The starting design is a nanobody (VHH) that sits against the β-strands of an Rv3235 family protein from Rhodococcus, using all three CDRs and part of its framework.

Target: MLRRPRKTPHNGTSPSTGFTHAPEPRLVGADIFWNRSLRLVLETVDRRRNPRQLKGVLTPSALEVVARLYTSDFSARKLGGAAVHRTHLQAVSESTAEVCATYTRGTQTFAVAGRIDHTDETGWTVTALHVV

Starting binder: EVQLLESGGGLVQPGGSLRLSCAASGFTFSSGFMSWVRQAPGKGPEWVSAIQGRSGFADYADSVKGRFTISRDNSKNTLYLQMNSLRAEDTAVYYCAKFTFRDGSSAYYRGQGTLVTVSS

Backbone model:
Amino acid sequence: MLRRPRKTPHNGTSPSTGFTHAPEPRLVGADIFWNRSLRLVLETVDRRRNPRQLKGVLTPSALEVVARLYTSDFSARKLGGAAVHRTHLQAVSESTAEVCATYTRGTQTFAVAGRIDHTDETGWTVTALHVV
Amino acid sequence: EVQLLESGGGLVQPGGSLRLSCAASGFTFSSGFMSWVRQAPGKGPEWVSAIQGRSGFADYADSVKGRFTISRDNSKNTLYLQMNSLRAEDTAVYYCAKFTFRDGSSAYYRGQGTLVTVSS
């Protein structure tokens, strides 16, 4: 147990947060996690990945959203495979972010919105999701 | 309860402009995203633009970027889409939409839509 130095030190000497240069809630690894998770979600919606492979990345409720699209006659698949266009993450706290992305199929643009949360036990997970 | 009411649609010639409005009630603006989605006859829905309530971050589909501008008026609880340089392919029913996130779940609300027809 000595070695879980989170590098968000805070028994440390970080300046007290009296100003804008204090550590604002910067979500360590959140961008990388969202970009990876988004790829996995879109592959699954395109039936190139089994929804079971998203366990631990998505919570059960978020996974249900993706699994429903996986099994449905999702007509947008005919337009082509999803290609990520842009991602955005807005910190809400040190452990929560609201996230979104746009993706294309052929010439049409689509969107995903969601929420990611961090705990020490699970790391980052996608806890809410809506795919347009 | 969340209510979204779009207005401002109509018939316009190519190259023309329209401004769509979405009157919103039943939620706070500070969470999640508001967006415009359109559906052309015989096609599935297509995302057009969104704005994030907390940051004001806005993004657009490539097909409308540079021609459309999303904005908000917080004093009127109203979302706008300014559409310039309209083209025939912009013909669609335009919907205002809201995503909310509560207790690990999500809800998606969409208004009844307003028809935009771009035709000479």

The structures here are modeled, so read every effect on binding as a prediction rather than a measurement. Numbering is sequential along each chain, not an antibody scheme.

In CDR1, G32 hydrogen-bonds through its backbone to target E98, and F33 lies against target H88, V99 and C100. In CDR2, Q52 and S55 hydrogen-bond to target E98 and Q90 respectively, F57 meets target H88, and D59 forms a salt bridge with target R86. Framework W47 covers target T102 and T109 through A111, while CDR3 lays F99, F101 and Y108 across target A113, G114, A128 and H130. Each step modifies the parent, meaning the best design so far.

## Step 1: S106→W

With S106→W, the binder is predicted to bind the target less readily. The CDR3 serine only grazes target A128 and L129, and the tryptophan variant cannot be placed reliably. There may be too little room for an indole, though no dependable structure confirms that. The starting design remains the parent.

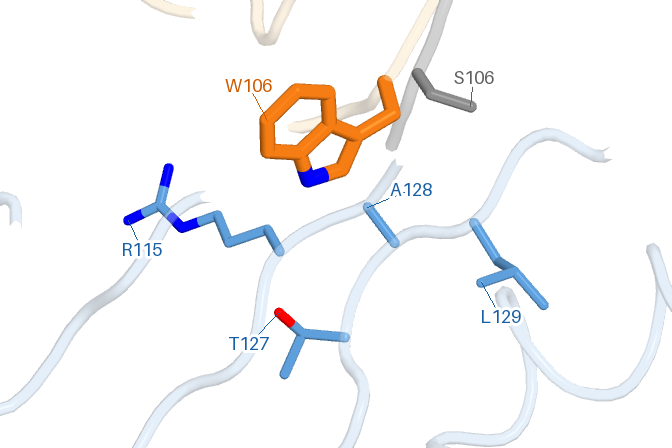
Binder S106→W near target R115, T127, A128 and L129, with the old side chain gray, the new one orange and target residues blue. In every panel, a dashed line is a polar contact in that particular model; the text counts only contacts that most of the models share.

## Step 2: F57→Y + D103→K

Compared with the parent, F57→Y + D103→K produces tighter predicted binding. Either ring at CDR2 position 57 rests against target H88, and neither residue at CDR3 position 103 keeps steady contact with the target. The contacts don't explain the gain, and the added hydroxyl cannot be separated from the charge reversal. Both substitutions carry forward.

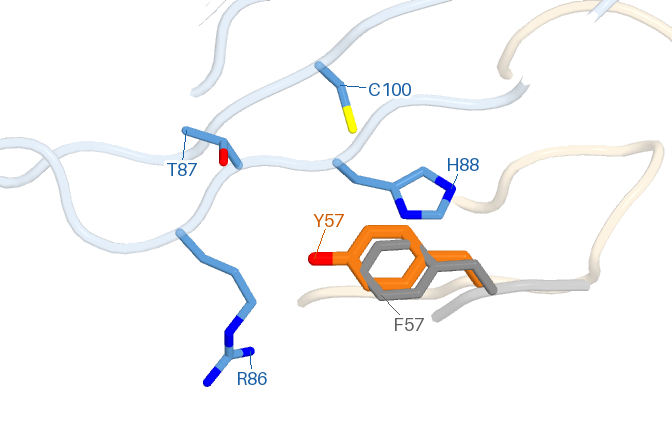
Binder F57→Y beside target R86, T87, H88 and C100.

## Step 3: G32→R

Once G32→R is introduced, the nanobody is expected to be a much weaker binder. The glycine's backbone bonds to target E98, whereas the arginine variant has no trustworthy bound arrangement. Arginine near glutamate sounds attractive, but this part of CDR1 may depend on glycine's small size or backbone freedom. G32 stays.

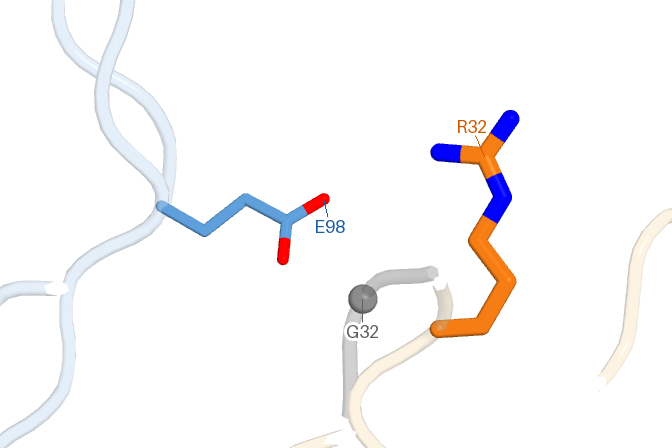
Binder G32→R, laid onto the parent's pose, with target E98.

## Step 4: D59→W

Carrying D59→W, the modeled binder engages the target less readily. The aspartate forms a salt bridge with target R86 and a hydrogen bond with target T102. Tryptophan gives these up to lean on target C100, and that nonpolar contact apparently doesn't repay the loss. The parent is unchanged.

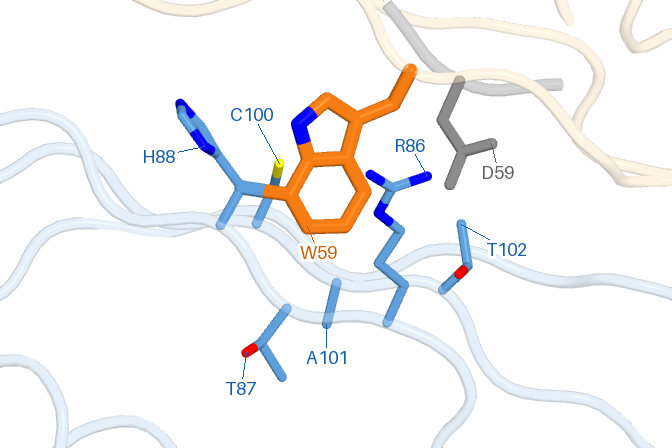
Binder D59→W among target R86, H88, C100 and T102.

## Step 5: Q52→N + S55→N

Relative to the parent, Q52→N + S55→N gives looser computed binding. In CDR2, Q52 lies along target Q90 and hydrogen-bonds to target E98, while asparagine, one methylene shorter, bonds to Q90 instead. Binder position 55 goes from brushing target H88 and Q90 to having no steady contact.

The whole binder also shifts. Its W47 gains a backbone bond with target T109 and its D59 picks up target H88, but its F99 leaves target L129. Neither substitution can be blamed alone, and both are dropped.

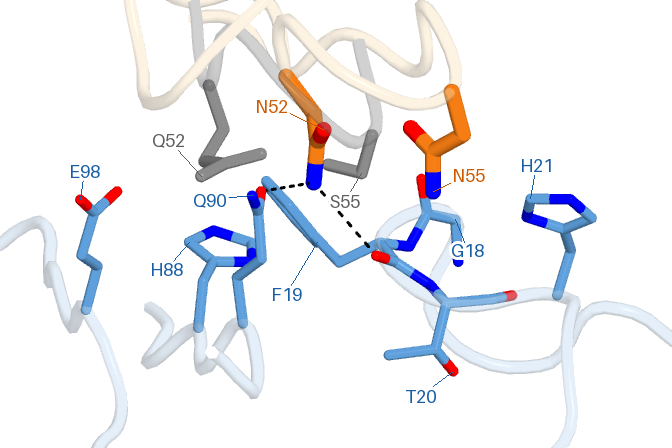
Binder Q52→N + S55→N with target H88, Q90, E98 and the G18 to H21 stretch.

## Step 6: Q52→M

With Q52→M in place, the nanobody becomes a tighter binder in the prediction. Methionine trades glutamine's contacts with target Q90 and E98 for packing across target H88, E98, V99 and C100. Binder F33 and F101 both gain target A113, although F33 leaves target E98 and V99 and binder G32 loses its bond to E98.

A flexible, nonpolar chain plausibly fits this patch well enough to outweigh the lost hydrogen bonding, since even histidine and glutamate offer carbon surface to rest on. This becomes the parent.

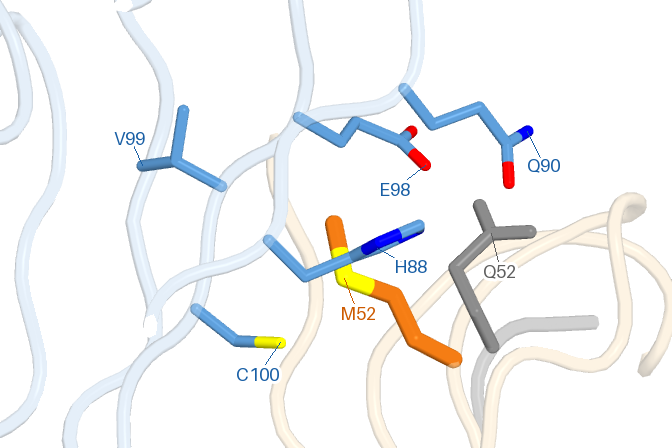
Binder Q52→M with target H88, Q90, E98, V99 and C100.

## Step 7: Y57→S

After Y57→S, the binder is expected to bind less readily. The tyrosine ring covers target H88 and C100, while serine makes no lasting contact. Binder M52 also comes off target E98 and V99, which suggests the ring helps seat its neighbor. A new hydrogen bond from binder R54 to the backbone of target A91 evidently doesn't compensate, and Y57 is kept.

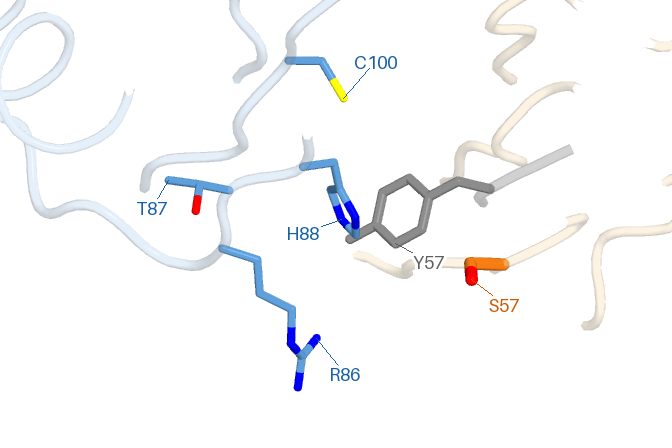
Binder Y57→S beside target R86, T87, H88 and C100.

## Step 8: M52→T

Set against the parent, M52→T produces far looser predicted binding. Methionine spans target H88 and E98 through C100, but threonine only skims target Q90, probably because it is too short to fill the same space. Binder Y57 loses target C100, and binder D59 loses its bond to target T102. Meanwhile, binder F33 moves from target A113 back to E98 and V99, and binder A61 gains target T109. M52 stays.

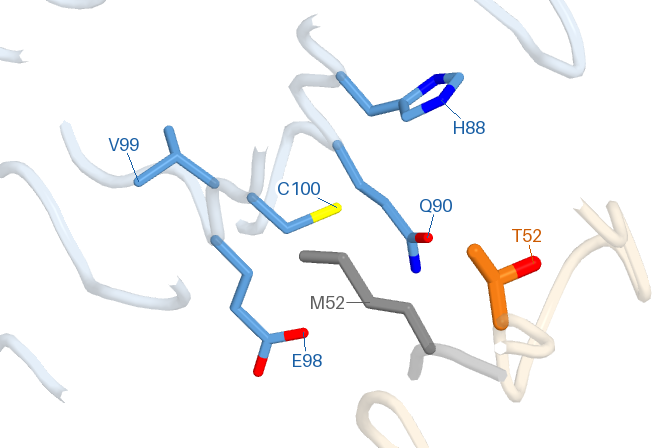
Binder M52→T with target H88, Q90, E98, V99 and C100.

## Step 9: S55→K

Once S55→K is made, the nanobody is modeled as a weaker binder. In this parent, S55 sits against target Q90 and hydrogen-bonds to it through both backbone and side chain. Lysine keeps only a glancing touch, so a compact hydroxyl seems better suited to this close approach. Binder G32 regains its bond to target E98, but the substitution is not kept.

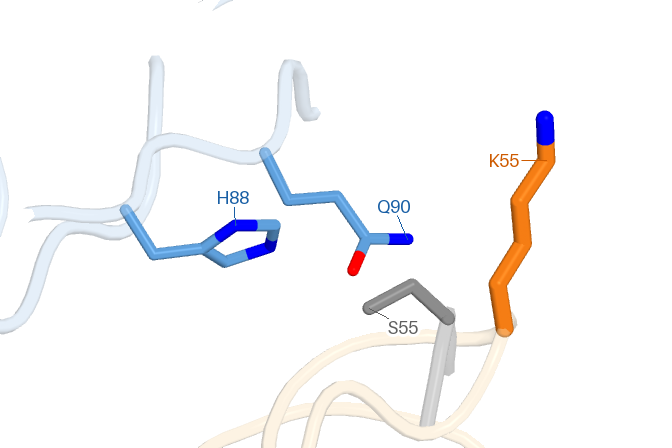
Binder S55→K next to target H88 and Q90.

## Step 10: F33→Y

Given F33→Y, the binder is predicted to bind the target more readily. Both rings contact target C100 and A113, so the CDR1 packing is preserved, and the hydroxyl has no evident hydrogen-bond partner on the target. The visible difference is a new backbone bond from framework D62 to target T109, perhaps reflecting a subtle reseating. Y33 joins the parent.

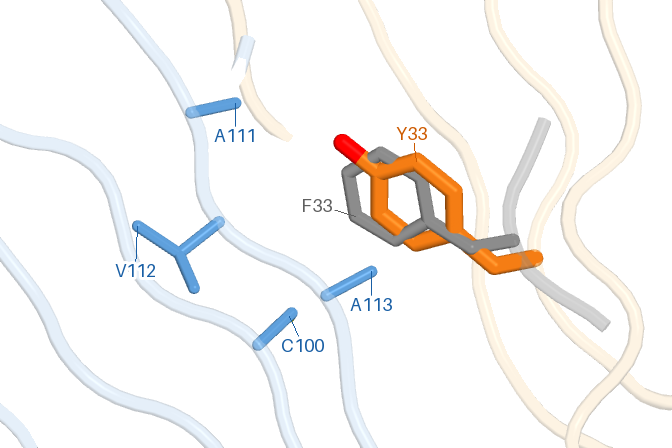
Binder F33→Y with target C100, A111, V112 and A113.

## Step 11: R102→S

R102→S yields about the same computed binding as the parent. Arginine and serine alike sit at the fringe of target R115 and A128, which suggests this CDR3 side chain contributes little. Binder K103 loses contact with target T127 at no clear cost. The parent keeps R102.

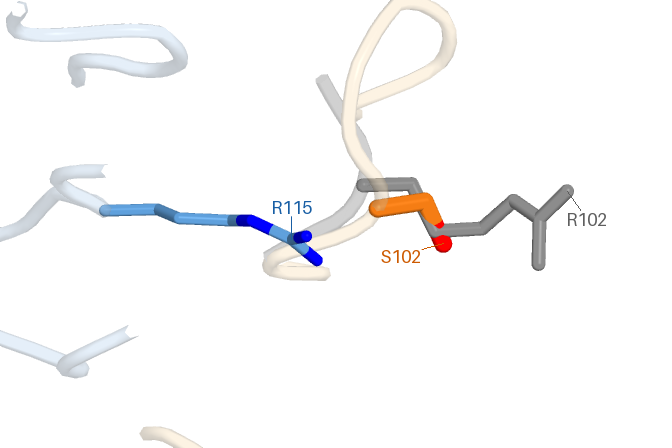
Binder R102→S near target R115.

## Step 12: S106→L

With S106→L introduced, the nanobody is predicted to be a far weaker binder. Serine lightly touches target A128 and L129, and leucine, like tryptophan earlier, leaves the binder without a reliable placement. Large hydrophobic groups here may crowd the interface or disturb CDR3, so sparse contact need not mean spare room. S106 is retained.

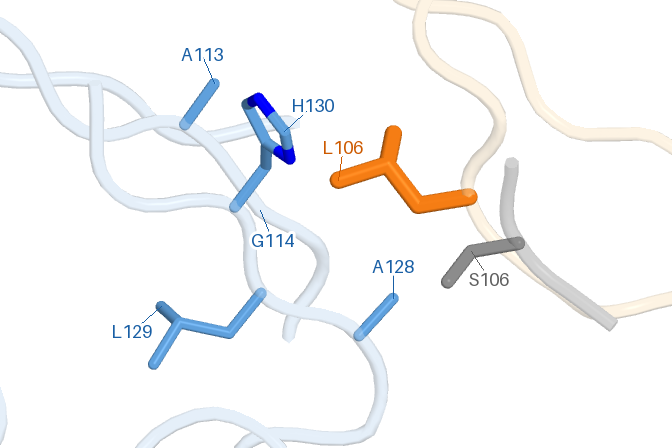
Binder S106→L with target A113, G114, A128, L129 and H130.

## Step 13: F101→V

Bearing F101→V, the modeled binder engages the target more readily. Phenylalanine spreads over target E98, A113, G114 and R115, with a backbone bond to R115. Valine nestles against target R115 and A128. Binder G32 recovers its backbone bond to target E98, while binder K103 loses target T127.

One reading is that removing the ring frees target E98 to meet CDR1, so a smaller CDR3 residue helps a different loop. V101 carries forward.

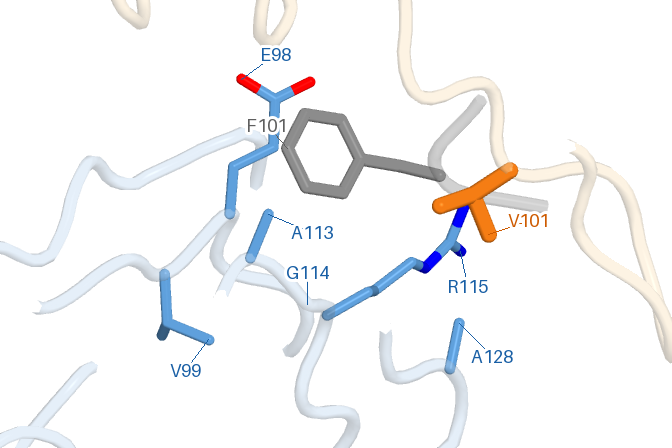
Binder F101→V among target E98, A113, G114, R115 and A128.

## Step 14: D59→L + S106→G

Compared with the parent, D59→L + S106→G gives looser predicted binding. Leucine touches target R86, C100 and T102 but cannot reproduce aspartate's salt bridge or hydrogen bond, and binder Y57 loses target C100. Glycine at binder position 106 keeps only a faint contact with target A128. Lost polar pairing would agree with step 4, although the glycine could also contribute. Neither is kept.

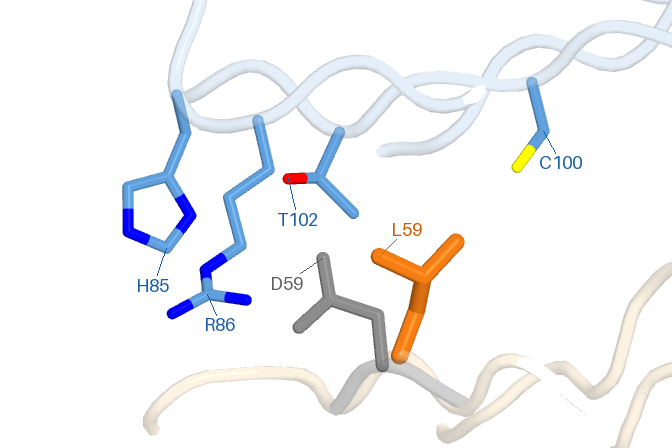
Binder D59→L with target H85, R86, C100 and T102.

## Step 15: M52→Y

Once M52→Y goes in, the nanobody is expected to be a much weaker binder. Tyrosine holds on to target H88 and C100 but loses target E98 and V99. Binder G32 and D59 lose their hydrogen bonds to target E98 and T102, and binder Y57 leaves target C100. Framework W47 does gain target F110 and a backbone bond with target T109. A rigid ring probably cannot follow this surface as methionine does, and M52 stays.

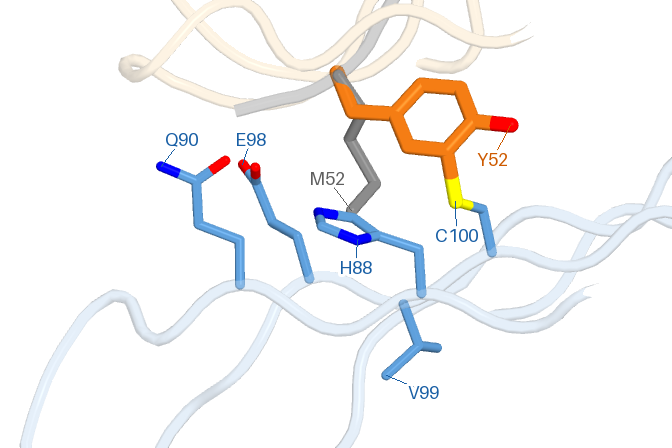
Binder M52→Y with target H88, Q90, E98, V99 and C100.

## The resulting design

The best design overall comes from step 13. It combines F33→Y + Q52→M + F57→Y + F101→V + D103→K and is predicted to bind far better than the start, with a confidently modeled interface.

Final binder: EVQLLESGGGLVQPGGSLRLSCAASGFTFSSGYMSWVRQAPGKGPEWVSAIMGRSGYADYADSVKGRFTISRDNSKNTLYLQMNSLRAEDTAVYYCAKFTVRKGSSAYYRGQGTLVTVSS

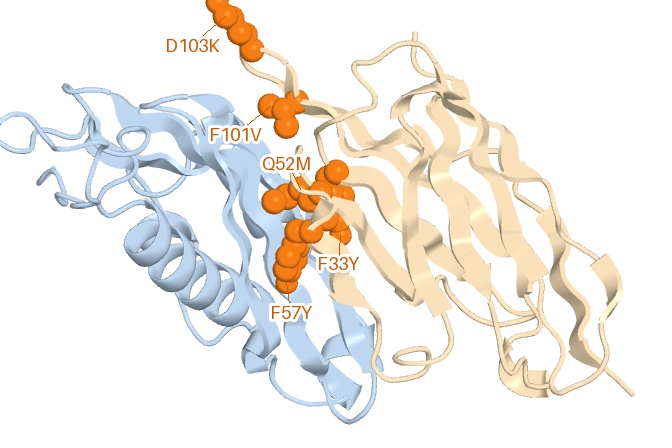
The final complex, with the target pale blue, the binder pale orange and side chains that differ from the start as orange spheres.

Against this target, the predictions favor well-fitted packing around its H88, C100 and A113, bordered by polar contacts. On the binder, that means flexible methionine at 52, an aromatic ring at 57 and tyrosine at 33. Around these, they favor glycine at 32 for target E98, serine at 55 for target Q90, and aspartate at 59 for target R86 and T102. Compact valine is preferred to phenylalanine at binder position 101. Binder W47, F99 and Y108 also carry the interface, though alternatives there are untested, and the separate value of binder K103 is unknown.

The changes to avoid in the binder are threonine or tyrosine at 52, losing the ring at 57, long basic side chains at 32 or 55, and bulky hydrophobic residues at 59 or 106.